# Mutations in a nanobody directed at an SsgA family regulator

The starting design was a 116-residue nanobody (VHH) that sat against a mostly helical surface of its target, an SsgA family sporulation and cell division regulator from an unclassified Kitasatospora. All structures and effects on binding are computed estimates, presumably reasonable but not measured.

Target sequence: MPQIIETVVEASVAGPELRSVRIRFRYYPDDPFALHLDVGGDARRGGHGTVAWIAARELFTAGLRAPAGLGDLRVRPCGADLALLEFHSPSGHAVALISSQELCSFLARTFEAVPAGTEQERVRWPGTVASLLRQST

Starting binder sequence: QVQLVESGGGLVRTGGSLRLSCAASGSTLFIFAWKWYRQAPGLQREWIATIYSSGRAKYASSVEGRFTGSRENEETVYLYLNNLEPEDTAVYYCEVELLGGGETYWGQGTQVTVSS

The predicted pose of the binder on its target:
């Protein structure tokens, strides 16, 4: 059974005052191209206020090296030690800074579980498609 | 871009030991895995070890228990070759893989010769 890979990273949110929030990163080997992020939330309110984001794993690997992303989530390096995440929504946008090292460590765990270039091997095909592929090989 | 230099090869008698090193320079922050290969004359390259940035290591069955890989820092890994036998004679190569796959980088190799 594939094991979910997750971590919680402290993030600094830009604004009038610097604020700290938590971002939970999750990787599901059976959904190999995506990362799931839960941003913010208040444990006293049962986790209410968390905002869920889904983005390509490749967005983060690319964003560690150079600005990446054109959509609602964008990632880029910020100096030697930080990665900058931009979250865009209809109500506005937010900027968060996280440790590049923690992001690298998390991604490395995901690539140990599902190596780059092998993601298609984890995608579950419907039974009829799988039967056709076996016959054609 | 990453450049690799292997070193530490040489001539050793059967039962001897060597320490190989792979030194990386350039864009080393995002190295995901360090891989060791060897190529004996007339044969194809054989994977022998992977050392991940996490510190975990995997070995080919042909060398497990005799060879040990370790990461010294972000730029250098070692491969300890113990109980060497003449069939271990080969050029040993280091390869690095960056996070996310795609580009891999190779060194020039270092010769290991095991005499009987």
């Amino acid at each position: 059974m594939p094991q979910i890979i997750e971590t919680v990273v402290e993030a600094s949110v830009a604004g009038p005052e610097l604020r700290s929030v938590r971002i939970r990163f999750r990787y599901y080997p059976d959904d190999p191209f995506a990362l799931h992020l839960d941003v913010g939330g208040d444990a006293r309110r049962g986790g209410h206020g968390t905002v869920a984001w889904i983005a390509a794993r490749e967005l983060f690997t690319a964003g560690l090296r150079a600005p990446a992303g054109l959509g609602d989530l964008r990632v880029r390096p910020c100096g030697a030690d930080l990665a900058l995440l931009e979250f865009h929504s209809p109500s506005g946008h937010a900027v968060a800074l996280i440790s590049s090292q923690e992001l690298c460590s998390f991604l490395a765990r995901t690539f140990e579980a599902v190596p780059a270039g092998t993601e298609q091997e984890r995608v579950r095909w419907p039974g009829t498609v799988a039967s056709l592929l076996r016959q054609s090989t | 871009q990453v450049q690799l230099v292997e070193s530490g090869g040489g001539l050793v008698r059967t039962g001897g030991s060597l320490r190989l090193s792979c030194a990386a320079s350039g864009s080393t922050l995002f190295i995901f895995a360090w891989k060791w290969y060897r190529q004996a004359p007339g044969l194809q390259r054989e994977w022998i070890a992977t050392i991940y940035s996490s510190g975990r290591a995997k070995y080919a069955s042909s060398v497990e228990g005799r060879f040990t890989g370790s990461r010294e820092n972000e730029e250098t890994v070692y491969l300890y070759l113990n109980n060497l036998e003449p069939e271990d004679t080969a050029v040993y190569y280091c390869e690095v893989e960056l996070l996310g796959g795609g580009e891999t980088y190779w060194g020039q190799g270092t010769q290991v010769t095991v005499s009987s």

Numbering is sequential along each chain, with no antibody scheme applied. In the binder's CDR1, Phe30 lay against target Leu64, Arg65 and Cys104, and Phe32 against target Ala108, Phe111 and Glu112. Leu99 of CDR3 covered target Cys104, Leu107, Ala108 and Phe111. CDR2 converged on target Glu112, with packing from Tyr52, a hydrogen bond from Ser54 and a salt bridge from Arg56. Each design was built from, and compared with, the best so far, called the incumbent.

## F30W, Y52G and L99P

The first design replaced binder Phe30, Tyr52 and Leu99, which met the target around Leu64, Glu112 and Leu107, respectively. The triple mutant was predicted to bind far less avidly than the starting design and had no reliable pose. Added bulk, lost packing or a proline-constrained loop could each have been responsible.

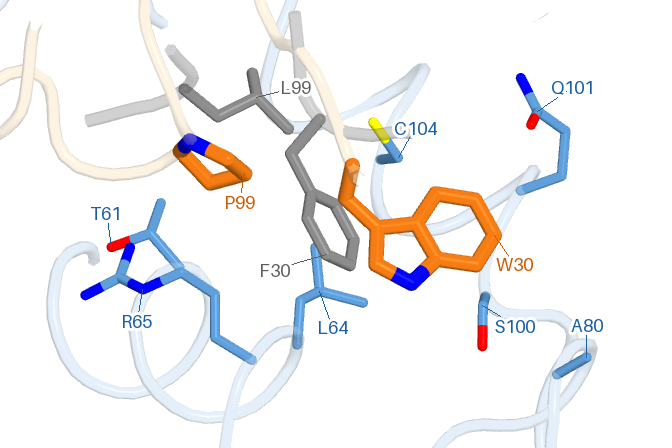
F30W and L99P, with old side chains in gray, new ones in orange and target residues, including Leu64, Arg65 and Cys104, in blue. Here and below, any dashes link polar atoms that lie close in one sampled model; the description keeps to bonds found in a majority of the models.

## G100I

Binder Gly100, in CDR3, only grazed target Thr61, Phe111 and Ala116. With G100I adopted, the target was expected to be held about equally tightly, and the incumbent stayed. Isoleucine rested on target Thr61, Leu64 and Arg65, and contacts appeared elsewhere with target Ser100 and Gln101, apparently without net benefit.

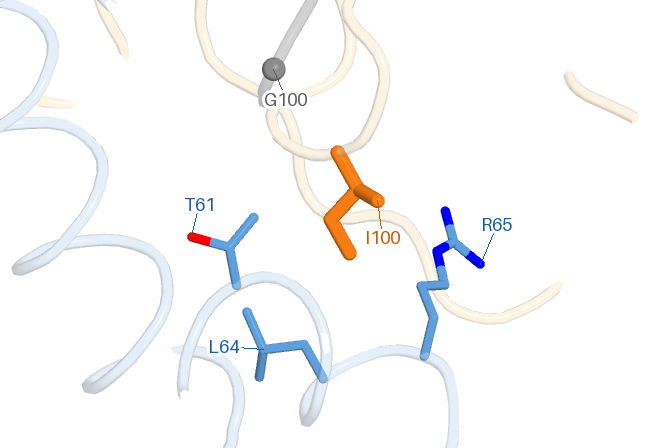
G100I beside target Thr61, Leu64 and Arg65, with the old binder superposed on the new pose.

## L99F

Binder Leu99 occupied the nonpolar patch formed by target Cys104, Leu107, Ala108 and Phe111. L99F made the nanobody a far looser binder in the prediction. No dependable placement emerged, suggesting that the patch could not accommodate a larger, rigid ring despite its hydrophobicity.

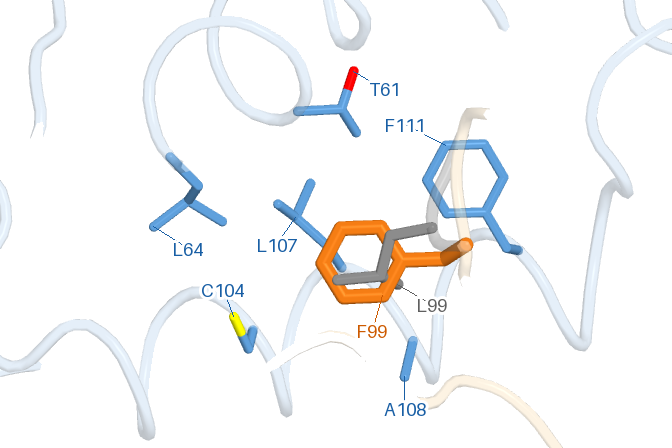
L99F among target residues including Cys104, Leu107, Ala108 and Phe111.

## F30P, Y52T and G100L

Binder Phe30 had touched target Leu64, Arg65 and Cys104, Tyr52 had touched target Glu112, and Gly100 had made little contact. The form carrying F30P, Y52T and G100L was modelled to grip far less tightly. Its pose was uncertain. Losing both aromatic side chains was a plausible cause, although no mutation was isolated.

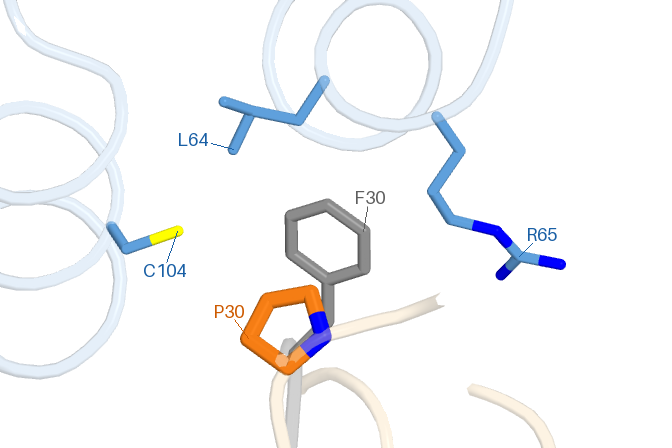
F30P superposed on the earlier pose, near target Leu64, Arg65 and Cys104.

## G100E

G100E put an acid where binder Gly100 had skimmed target Thr61, Phe111 and Ala116. It left predicted binding about equally potent and was not retained. The glutamate formed a salt bridge with target Arg65, the pose shifted, and CDR1 gained contacts with target Ser100 and Gln101. The cost of stripping water from the charges may have offset their attraction.

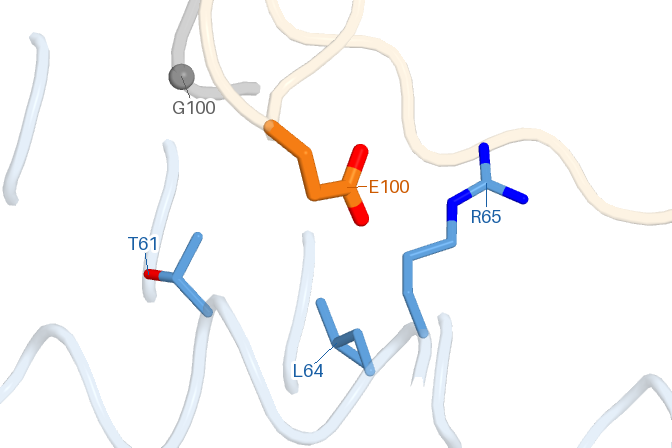
G100E beside target Thr61, Leu64 and Arg65, with the old binder superposed on the new pose.

## F32S

The ring of binder Phe32 lay across target Ala108, Phe111 and Glu112. The F32S mutant was expected to bind less avidly than the incumbent. It could not be placed with confidence; a small, polar serine probably left this stretch of helix poorly covered.

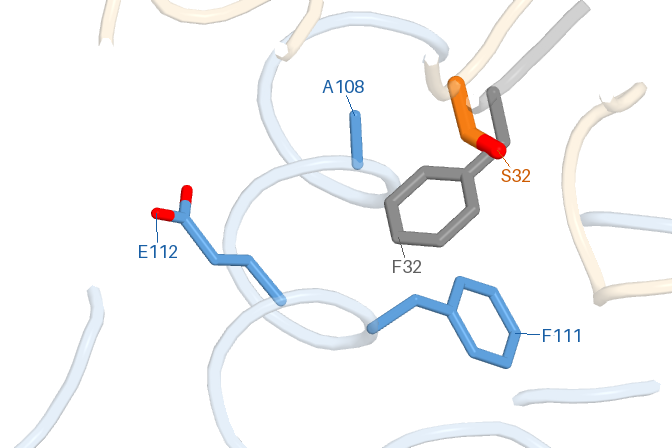
F32S with target Ala108, Phe111 and Glu112.

## L98Y

Binder Leu98, in CDR3, only brushed target Arg65. Had L98Y been adopted, the target would have been held far more weakly, according to the prediction. No reliable pose resulted, and the marginal original contact did not explain so large a loss.

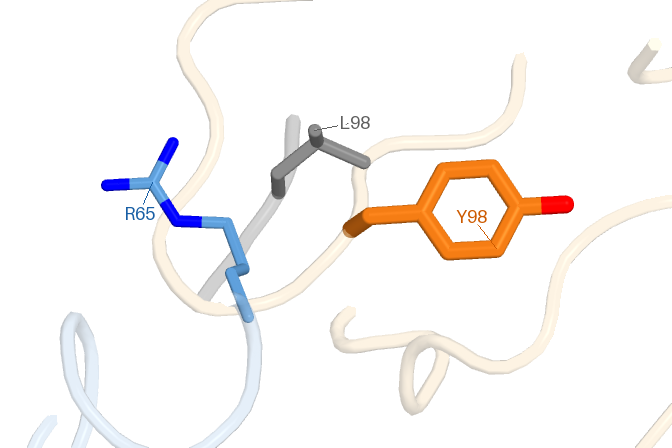
L98Y with target Arg65.

## F32L, Y52F and L98F

This design altered binder Phe32 and Tyr52, which shared target Glu112, and binder Leu98, near target Arg65. Together the mutations made a looser predicted binder, with an unresolved pose. Loss of the ring at 32, loss of the hydroxyl at 52 and added bulk at 98 could not be disentangled.

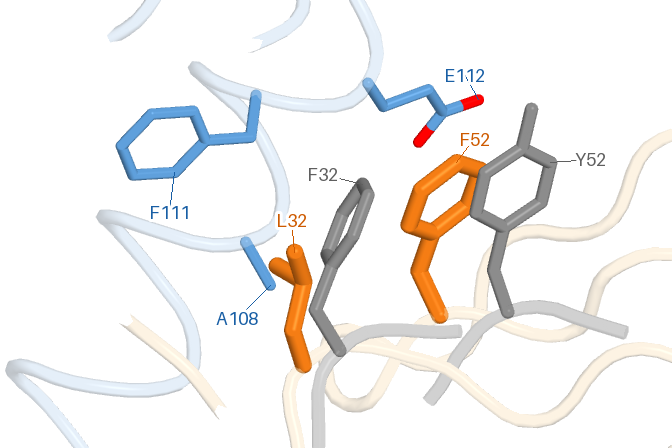
F32L and Y52F with target Ala108, Phe111 and Glu112.

## L29G

Binder Leu29, in CDR1, made glancing contact with target Ala80 and Gln101. The L29G form was computed to grip about as tightly as the incumbent, which was kept. Glycine just reached target Arg65, while binder Phe30 exchanged that residue for target Ser100. The leucine side chain apparently contributed little.

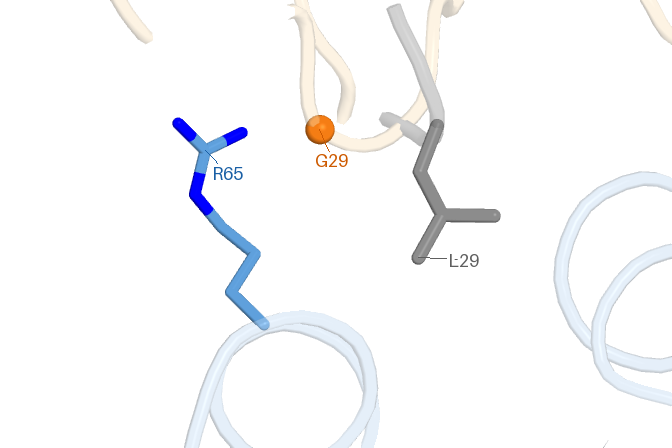
L29G near target Arg65, with the old binder superposed on the new pose.

## L29I

L29I replaced the same leucine, near target Ala80 and Gln101, with its β-branched isomer. It rendered predicted binding more potent, and this design became the incumbent. Ile29 itself scarcely met target Gln101, but binder Phe30 traded target Arg65 for Ser100, and framework Glu74 settled against target Gln101. Since L29G produced these shifts too, they did not explain the gain; branching may have steadied the loop.

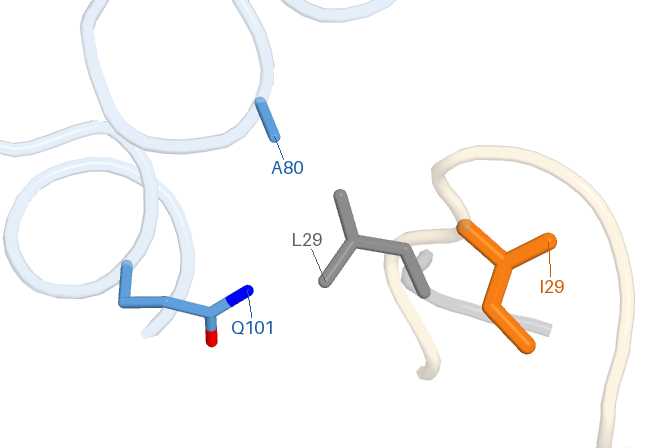
L29I with target Ala80 and Gln101.

## G100M

In the L29I incumbent, binder Gly100 still lay at the fringe of target Thr61, Phe111 and Ala116. The G100M mutant was predicted to bind less avidly. Methionine leaned on target Thr61 and Arg65, and the backbone of binder Ile29 gained a hydrogen bond to target Gln101, so the contacts offered no explanation for the decline.

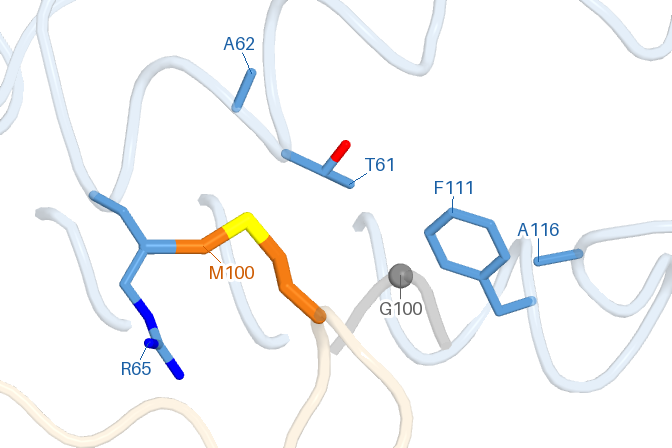
G100M among target residues including Thr61, Arg65 and Phe111.

## F32Y, L99I and M100 substitution (G100M)

G100M was next combined with F32Y and L99I. Binder Phe32 and Leu99 shared target Ala108 and Phe111, with the leucine also reaching target Thr61, Cys104 and Leu107. With these mutations adopted, the target was expected to be held more tightly, and all three were carried forward. Tyr32 and Ile99 kept their predecessors' partners, Met100 lay on target Arg65, and binder Ile29 reached target Cys104. Because G100M alone had been unfavorable, the gain probably involved position 32, position 99 or both.

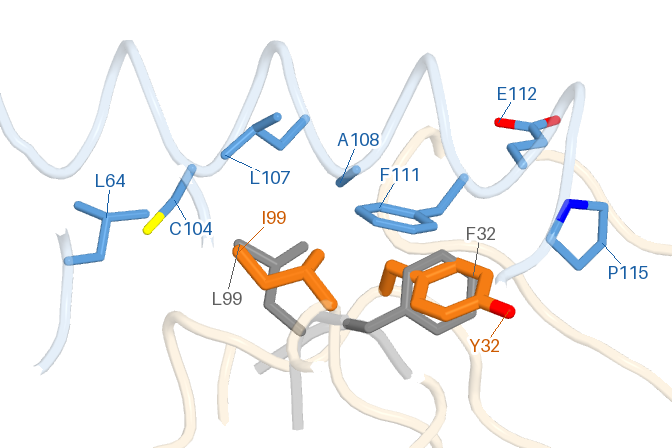
L99I and F32Y among target residues including Cys104, Leu107, Ala108, Phe111 and Glu112.

## R56W

Binder Arg56 formed a salt bridge with target Glu112. Relative to the new incumbent, R56W made a far looser binder in the prediction, with no trustworthy pose. The bulky indole was presumably a poor partner for the carboxylate.

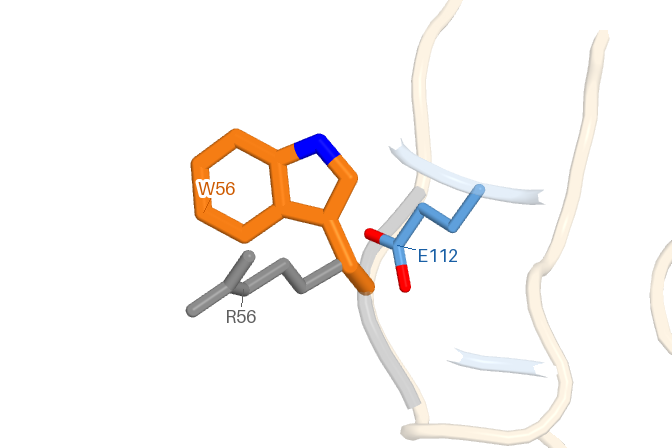
R56W superposed on the earlier pose, near target Glu112.

## Y32F

Y32F removed the hydroxyl from binder Tyr32, which covered target Ala108, Phe111 and Glu112. This form was modelled to grip far less tightly. Phenylalanine kept the same partners, but despite new CDR1 contacts elsewhere, binder Ile29 lost target Cys104, Ile99 lost target Thr61, and Glu74 lost a hydrogen bond to target Gln101. The reversion isolated the hydroxyl as important in this background, perhaps because it influenced how the whole binder was seated.

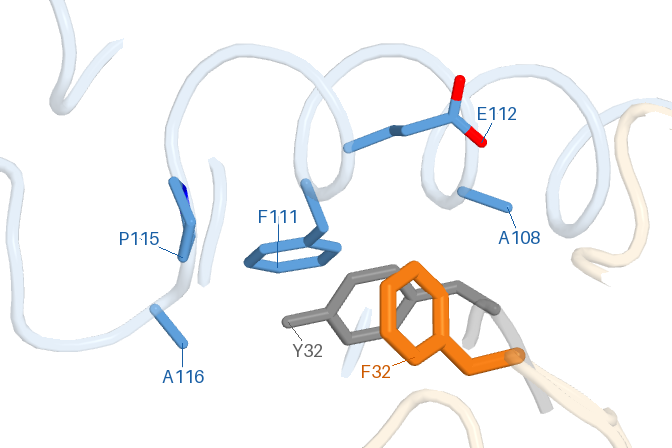
Y32F with target Ala108, Phe111, Glu112, Pro115 and Ala116.

## R56K

R56K preserved the positive charge with which binder Arg56 paired with target Glu112. It rendered computed binding less potent. Lysine hardly reached the glutamate, suggesting that charge was insufficient without suitable hydrogen-bonding geometry.

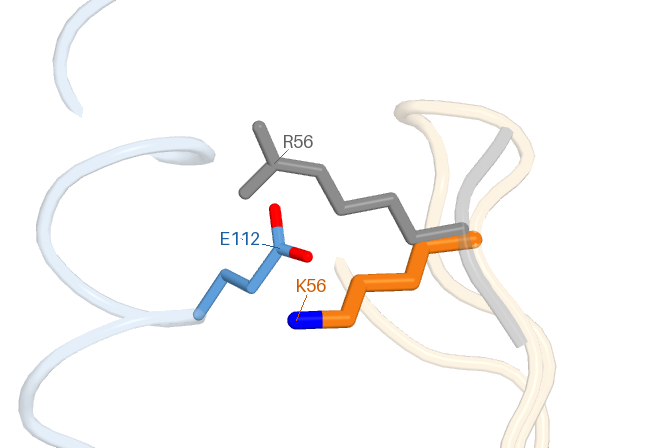
R56K with target Glu112.

## Y32M

Y32M substituted a flexible chain for the binder ring lying on target Ala108, Phe111 and Glu112. The mutant was predicted to bind far less avidly, and its placement was uncertain. Methionine probably could replace neither the flat ring nor its hydroxyl.

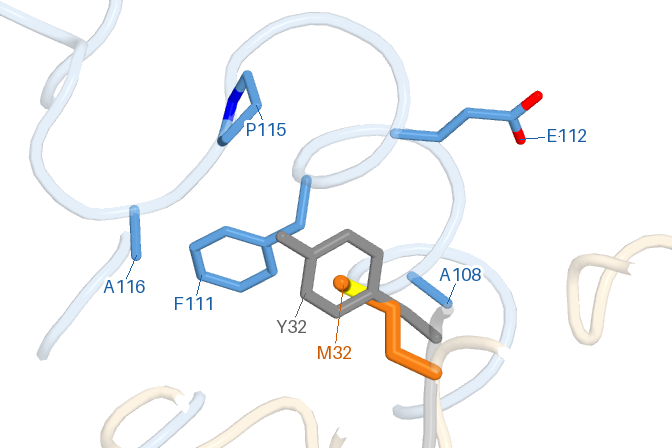
Y32M with target Ala108, Phe111, Glu112, Pro115 and Ala116.

## R56N

R56N exchanged binder Arg56, the salt-bridge partner of target Glu112, for a short, neutral amide. With it adopted, the target was expected to be held more tightly, and the design became the incumbent. Asn56 hydrogen-bonded to the same glutamate. Taken with the lysine and tryptophan results, this suggested that a well-placed donor mattered more than charge, and a shorter side chain may also have cost less to immobilize.

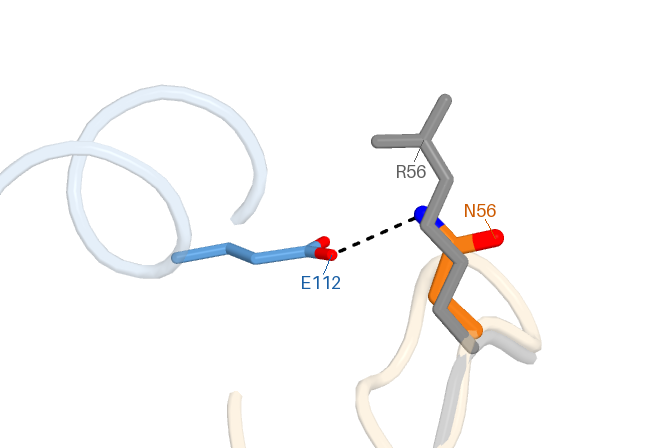
R56N with target Glu112.

## M100G

M100G removed the binder methionine that rested on target Arg65. It made the predicted binding neither appreciably tighter nor looser, and the incumbent stayed. Glycine grazed target Thr61, Phe111 and Ala116. Target Arg65 lost a salt bridge to binder Glu103 but gained a hydrogen bond to the backbone of binder Ile99. Such exchanges may have balanced out, leaving methionine dispensable.

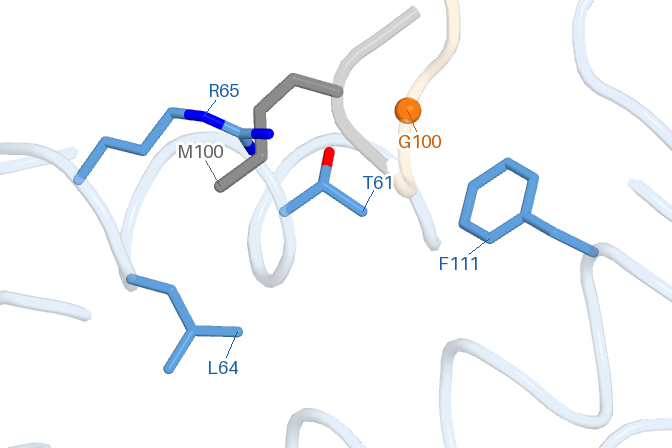
M100G with target Thr61, Leu64, Arg65 and Phe111.

## The design carrying L29I, F32Y, R56N, L99I and G100M

The best design overall combined these five mutations. It was predicted to bind far better than the starting design, with a confidently modelled interface.

Final binder sequence: QVQLVESGGGLVRTGGSLRLSCAASGSTIFIYAWKWYRQAPGLQREWIATIYSSGNAKYASSVEGRFTGSRENEETVYLYLNNLEPEDTAVYYCEVELIMGGETYWGQGTQVTVSS

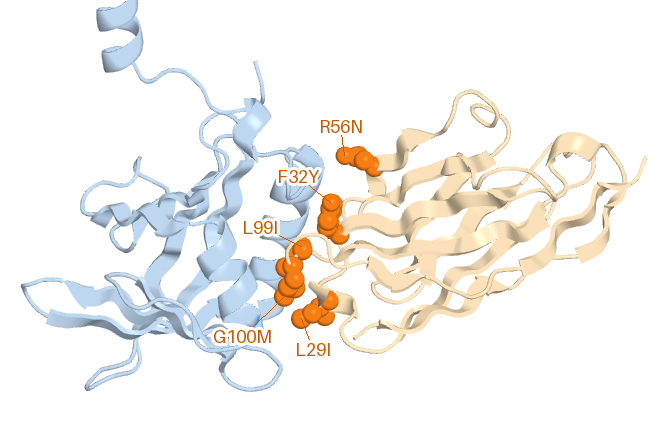
The final complex, with the target in pale blue, the binder in pale orange and side chains that differ from the start as orange spheres.

The predictions favored nonpolar cover for target Leu64 and the helix face from Cys104 to Phe111. On the binder, this meant phenylalanine at 30, tyrosine with its hydroxyl at 32, and a branched aliphatic residue at 99, supported by isoleucine at 29. Phe30 was never mutated alone, and no advantage of Ile99 over leucine was isolated. Target Glu112 was best served by compact hydrogen-bond donors, binder Ser54 and Asn56, beside the ring of Tyr52. Binder Glu74 and Glu103 added polar links to target Gln101 and Arg65, respectively.

The predictions disfavored non-aromatic residues at binder position 32, the aromatic residues tried at 98 and 99, and tryptophan or lysine at 56. Position 100 accepted several side chains, but extra contacts there gave no predicted gain on their own.